# Recognizing a polar strand on LpoB

A strand lined with serine and threonine poses a hard problem for a binder. There is little oily surface to bury, and every polar group must give up its water to meet a new partner. The target here, the penicillin-binding protein activator LpoB from Flavobacteriaceae (possibly a single domain of it), presents such a strand, with helices and basic side chains nearby. The binder is a 77-residue miniprotein. All structures and binding outcomes below come from computation, and none from measurement.

Target: MRKLILIAIFFSTACGGNKNATFDSAKVNYISNDRLESLTVSSSDFGVNNEEAIFMAKKLAFQNLFFRGIPNSPFNKPLLSINEQVEFKKHKDYLNSFYSSRMGAFITNTSASVSKIKGGQRRARVNMTINMLALQKDLEEYQVTNKFGL

Starting binder: DLELVAPPIQIRVTDVDTGKTTPVTAELYYDPETGTFYLSYYIYENGELREMKTPFTYDKDEDEEDIEFQVEYKFIN

In the starting model, binder strand 5 pairs with the target strand: the backbones of binder E68, Q70 and E72 hydrogen-bond to target V114, A112 and T110, and binder K74 extends the pairing to T108. The side chains of E68, Q70 and E72 reach target N50, I54 and K58, respectively. In a neighboring binder loop, E62 and D63 form salt bridges with target R123 and R125.

Every mutation is in the binder. Each mutant is built on, and compared with, the best design so far, called the template.

## 1. F56->V

F56->V likely favors complex formation. In this binder loop, phenylalanine only brushes target S111, S113 and N127, whereas valine packs against S111. A compact side chain plausibly fits this shallow surface better than a ring does. The binder also shifts: its D61 replaces E62 at target R123 and R125, and its E64 replaces D63 at target S115, so the benefit may not be wholly local. This mutant becomes the template.

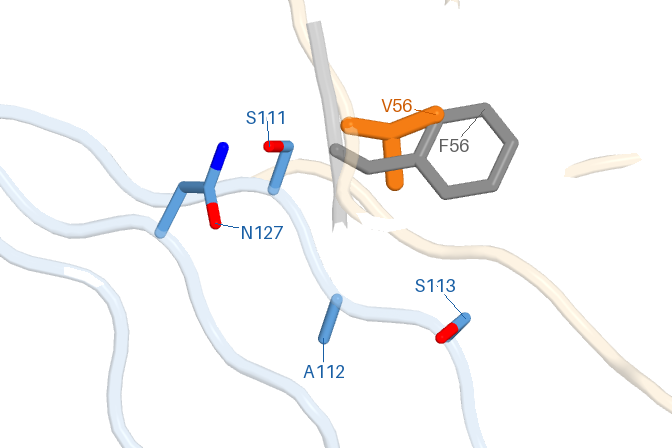
F56->V beside target S111, A112, S113 and N127, with the old side chain in gray, the new one in orange and target residues in blue. Throughout, dashed lines are the polar contacts of just the one model drawn; only those that persist from model to model count as bonds in the text.

## 2. D66->Y and E72->H

D66->Y with E72->H, when compared with the template, produces far looser predicted binding. The mutant cannot be placed on the target with confidence. Binder D66, in a loop, only skims target V114 to K116, but E72 forms a salt bridge with K58 and both hydrogen-bonds to and packs against T110. Histidine lacks the negative charge that suits a lysine, which makes it the natural suspect, although the bulky tyrosine may contribute. The template stands.

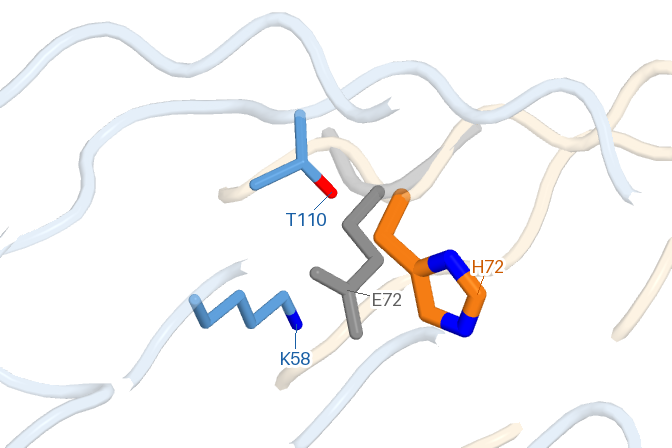
E72->H, shown with target K58 and T110.

## 3. E68->Q

The thing to know about E68->Q is that it is predicted to leave the interaction with the target essentially alone. Glutamine keeps the hydrogen bond to target N50 and the backbone pairing with V114, while binder K74 regains its pairing with T108. Asparagine is neutral and can bond to an amide or an acid, so charge seems dispensable here. The mutation is not kept.

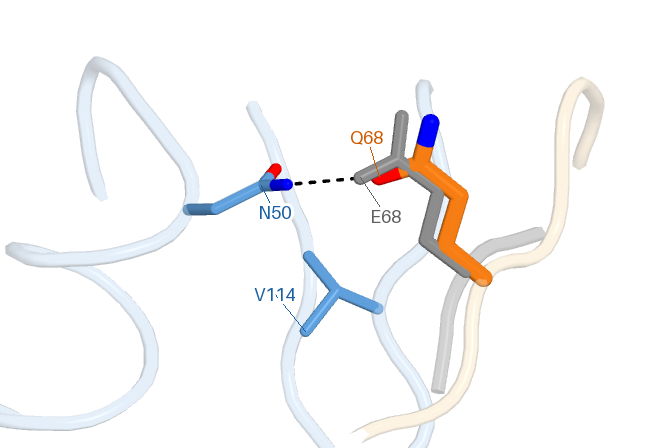
E68->Q, shown with target N50 and V114.

## 4. D63->Q

Against the template, D63->Q likely ties on binding. In the current pose, this binder loop residue merely grazes target T22 and K116 to K118, and glutamine likewise just skirts K116 to K118. Binder D61 loses its salt bridge with target R125 at no evident cost. The template is unchanged.

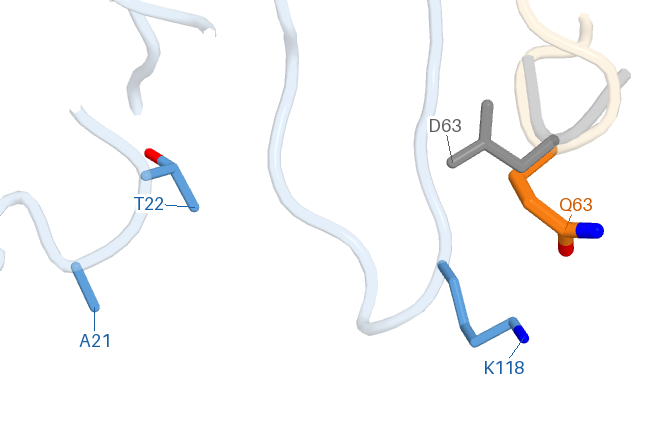
D63->Q, shown with target A21, T22 and K118.

## 5. P55->D and K74->R

Probably, P55->D with K74->R leaves the binder holding the target more tightly. Position 55, in binder strand 4, keeps its backbone hydrogen bond to target S111. At loop position 74, lysine lightly touches target T108, and arginine lightly touches I107 as well. These contacts do not explain the gain, and neither mutation can be credited separately. Both enter the template.

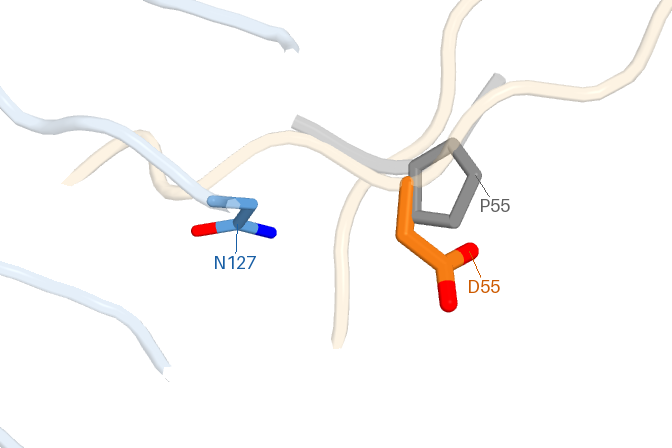
P55->D, shown with target N127.

## 6. E65->S and E72->M

Per the model, binding after E65->S and E72->M moves sharply downward from the template, and no reliable pose emerges. Binder E65, in the loop, pairs with target K116 through its backbone, which serine could in principle also do. Methionine has roughly the reach of E72 but offers neither a charge for target K58 nor a good hydrogen-bond acceptor for T110. Losing that carboxylate is a plausible cause shared with mutant 2, though neither mutant isolates it. Both mutations are dropped.

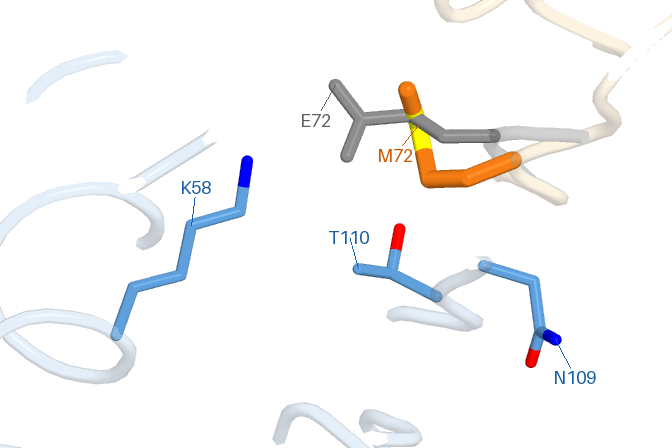
E72->M laid onto the earlier design's pose, with target K58, N109 and T110.

## 7. D15->N and V16->L

D15->N with V16->L likely favors formation of the complex. Position 15, in binder strand 1, has no lasting target contact before or after. In the adjoining loop, leucine just reaches target I107 and T108, where valine made no steady contact. Binder R74 now hydrogen-bonds to the backbone of target G104 and I107 and pairs with T108. The larger leucine may help settle this end of the interface, letting arginine donate to exposed carbonyls, but its effect cannot be separated from that of N15. Both are carried forward.

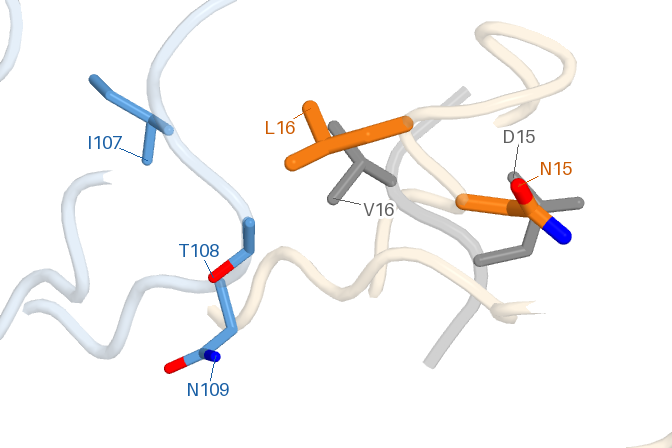
V16->L and D15->N, shown with target I107, T108 and N109.

## 8. V56->N and D61->N

Relative to the template, V56->N with D61->N produces much looser binding in the prediction. Binder V56 packs on target S111, but asparagine only hovers near it and its neighbors. Neutralizing binder D61 removes its salt bridges with target R123 and R125, and binder T57 and D59 stop packing on R125. New backbone hydrogen bonds, from binder D55 to target N127 and from E72 to T110, evidently do not compensate. Lost packing, lost charge or both could be responsible. The template stays.

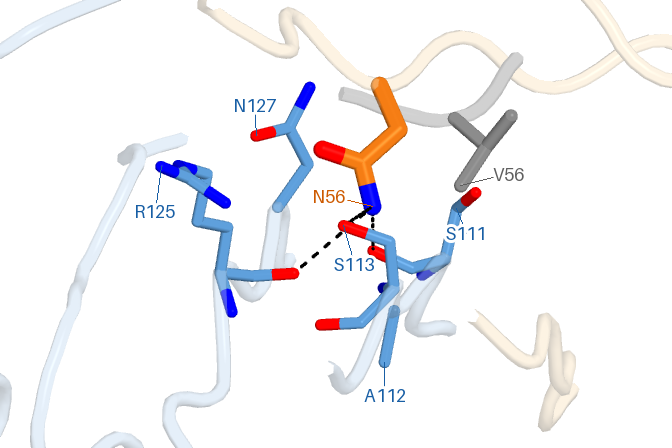
V56->N, shown with target S111, A112, S113, R125 and N127.

## 9. I67->V and E68->Q

The thing to know about I67->V with E68->Q is that the pair is expected to strengthen the interaction. At binder loop position 67, either residue only brushes target S113 to S115, and Q68 preserves the bonds to N50 and V114. E68->Q alone made little difference on an earlier template, which hints at a role for valine or for the combination, but the contacts show no reason for the gain. Indeed, binder D59 loses a backbone hydrogen bond to target R125, and D61 loses its salt bridges with R123 and R125, suggesting that these particular links are expendable. Both mutations join the template.

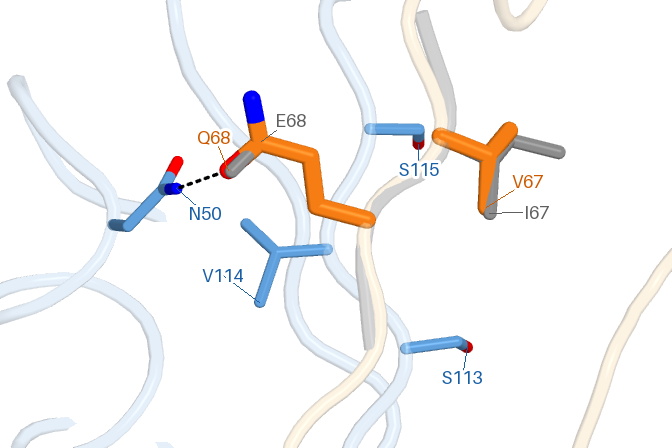
E68->Q and I67->V, shown with target N50, S113, V114 and S115.

## 10. K60->P

Against the template, K60->P likely wins on binding. Neither residue makes steady contact with the target, yet the pose shifts, and binder D63 takes over from E64 in bonding to and packing on target S115 and in pairing with R123. Proline restricts the backbone and may hold this acidic loop in a useful shape. Removing a positive charge from a loop that faces arginines could also help. This mutant is the new template.

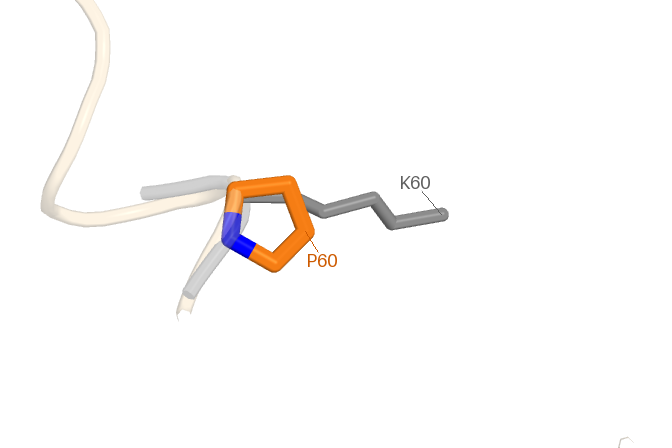
K60->P, with no target residue close enough to be drawn.

## 11. Y58->M and Y73->F

Probably, Y58->M with Y73->F leaves the binder holding the target less tightly. Binder Y58, in the loop, packs on target S113, while methionine barely reaches S113 and R125. Position 73, in strand 5, only grazes target T108 and N109 with either ring. The pose shifts, and binder D63 loses its hold on target S115 and R123, although E62 picks up S115 and V67 packs on S113. The contact changes point more toward position 58 than 73. Neither mutation is kept.

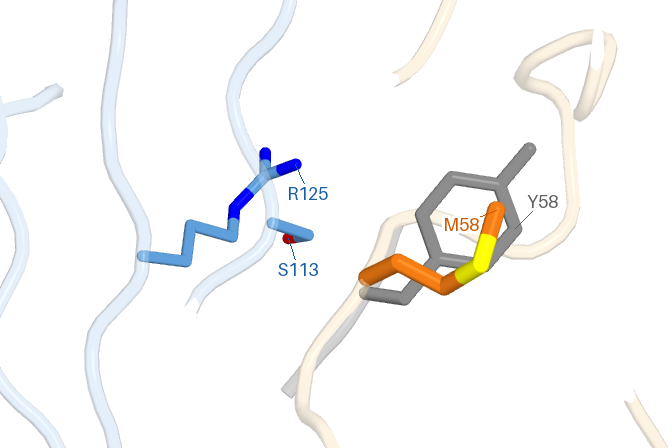
Y58->M, shown with target S113 and R125.

## 12. Q70->I and Y73->F

Per the model, binding after Q70->I and Y73->F falls far below that of the template, with no trustworthy pose. Binder Q70 lies in the middle of the paired strand, bonded to the backbone of target A112 and packed on I54. Isoleucine might seem a good partner for I54, but it is shorter, branches near the backbone and has no polar tip. Y73->F also appears in the milder loss of mutant 11, which casts suspicion on Q70->I without isolating it. The template is retained.

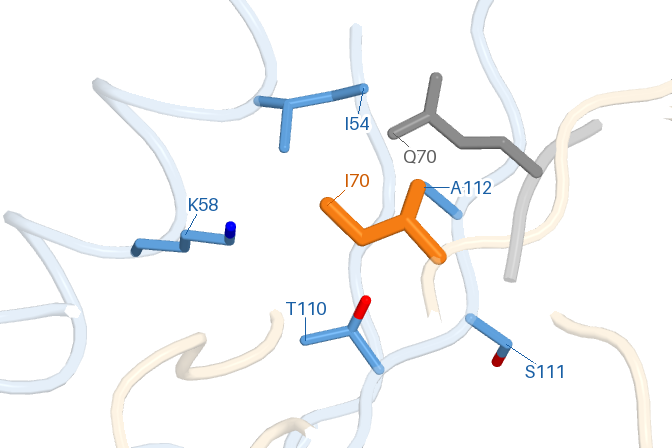
Q70->I laid onto the earlier design's pose, with target I54, K58, T110, S111 and A112.

## 13. R12->K

R12->K likely leaves complex formation unaffected. This position in binder strand 1 has no persistent target contact with either side chain, and the exchange conserves the positive charge. It is not carried forward.

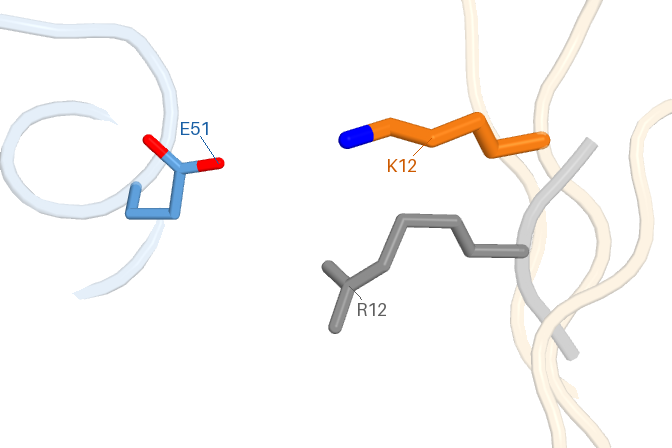
R12->K, shown with target E51.

## 14. D59->E and E72->D

D59->E with E72->D, when compared with the template, produces looser modelled binding. In the binder loop, E59 gains packing and a salt bridge with target R125, which D59 only brushed. However, binder E62 loses its salt bridges with R123 and R125, and E64 replaces D63 at target S115. Binder D72 keeps the salt bridge to target K58 and the hydrogen bonds to T110 but no longer packs on T110. Side-chain length may therefore matter as well as charge, though the rearranged loop could equally explain the loss. Both mutations are discarded.

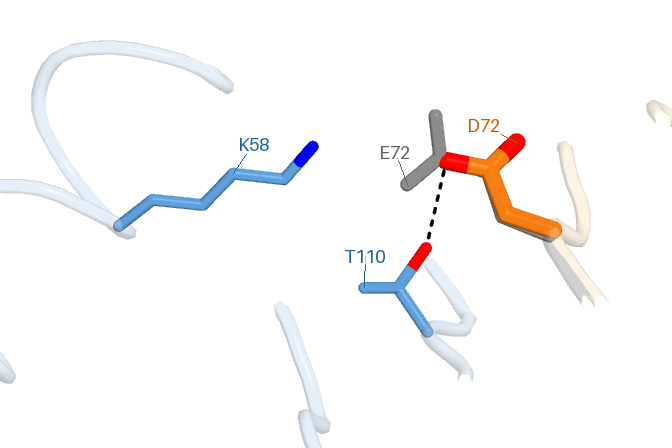
E72->D, shown with target K58 and T110.

## 15. T36->L

The thing to know about T36->L is that, in the model, it leaves the interaction about where it was. Position 36, in binder strand 3, makes no steady target contact as either residue, so the added hydrophobic surface has no partner on the target. The template keeps its threonine.

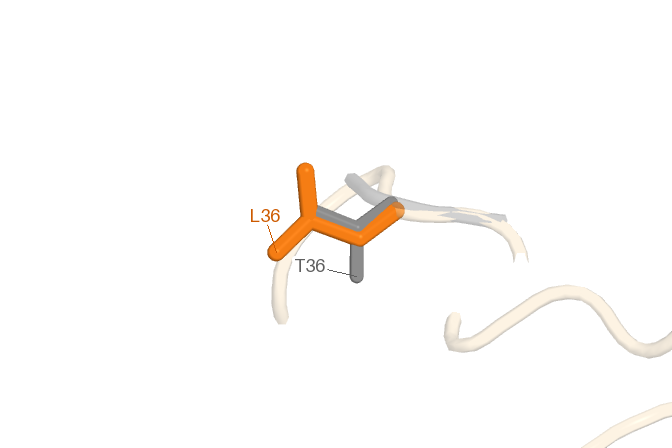
T36->L, with no target residue near enough to appear.

## 16. Y58->L and E72->Q

Against the template, Y58->L with E72->Q likely loses on binding by a wide margin. Leucine only skims target S113 and R125, giving up the tyrosine's packing on S113. Binder Q72 still hydrogen-bonds to target K58 and T110, but the salt bridge and the packing on T110 are gone. As the pose shifts, binder V56 comes away from target S111, and D63 from S115. The acid-to-amide exchange tolerated opposite N50 may be costly opposite a lysine, although leucine could share the blame. Neither is adopted.

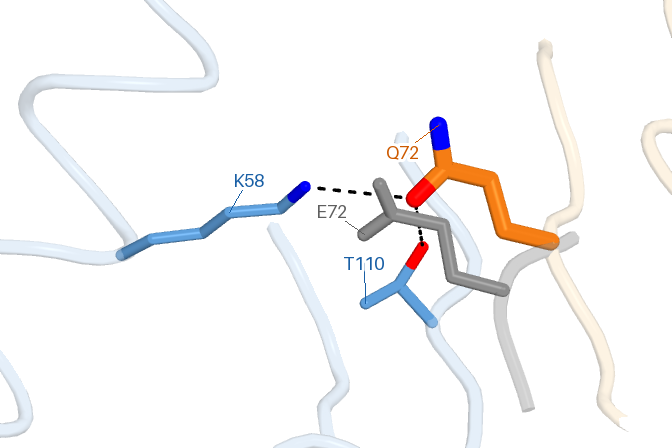
E72->Q, shown with target K58 and T110.

## 17. Y58->M

Probably, Y58->M by itself leaves the binder gripping the target less tightly. Packing on target S113 again gives way to glancing contact with S113 and R125. Binder E62 replaces D63 at target S115 and loses its salt bridges with R123 and R125, while V67 packs on S113. This mutation is thus enough to give a loss like that of mutant 11. The broad, rigid ring may both cover S113 and brace the loop, as a flexible chain cannot. Tyrosine stays.

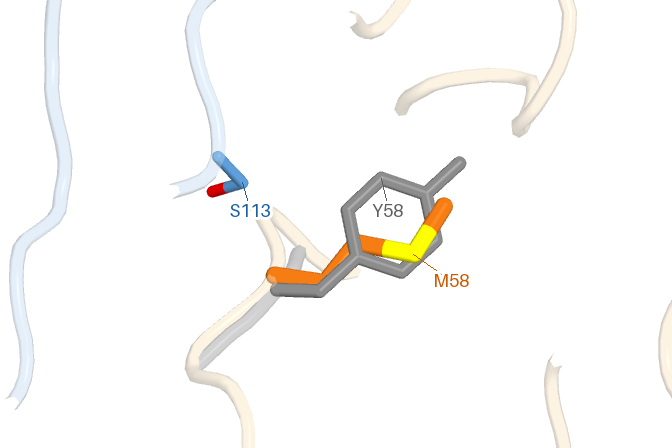
Y58->M beside target S113, with the old binder laid onto the new pose.

## The resulting design

The best design is mutant 10, which carries D15->N, V16->L, P55->D, F56->V, K60->P, I67->V, E68->Q and K74->R. It is predicted to bind far better than the starting binder, with a confidently modelled interface.

Final binder: DLELVAPPIQIRVTNLDTGKTTPVTAELYYDPETGTFYLSYYIYENGELREMKTDVTYDPDEDEEDVQFQVEYRFIN

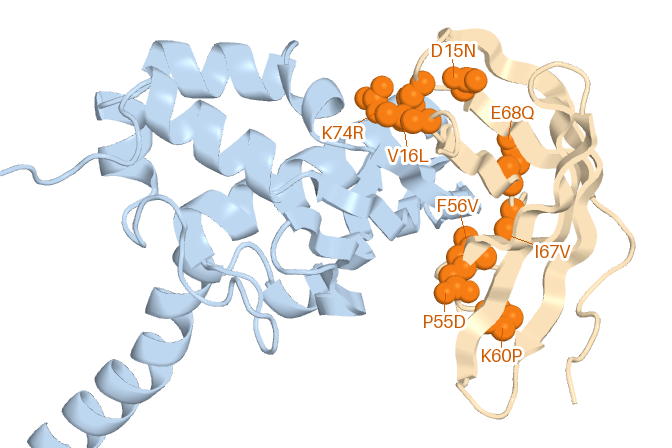
The final complex, with the target in pale blue, the binder in pale orange and the side chains that differ from the start as orange spheres.

## What this target asks of a binder

The predictions favor a binder that pairs its backbone with target T108, T110, A112, V114 and K116, here through positions 74, 72, 70, 68 and 65. They favor glutamate at binder position 72, with the charge for target K58 and the length to pack on T110. Every mutant that replaces it fares worse, though each also carries a second mutation. Position 70 appears suited to glutamine lying against target I54, while position 68 accepts an acid or an amide opposite N50. At position 74, arginine can reach the backbone of target G104 and I107, as it does once N15 and L16 are present.

In the binder loop, the predictions favor compact valine at 56 against target S111, tyrosine at 58 against S113, and proline at 60. T57 links target S113, R125 and N127. Acidic side chains meet the target's arginines: E62 and D63 at R123 and R125, and D66 at R122. Which acid does this work varies among designs, so an extra salt bridge is no guarantee of better predicted binding.

The changes to avoid are replacing the ring at 58 with an aliphatic chain and, less certainly, shortening or neutralizing E72, putting isoleucine at 70 or putting asparagine at 56. The exchanges tried at 12 and 36, which have no steady target contact, bring no predicted benefit.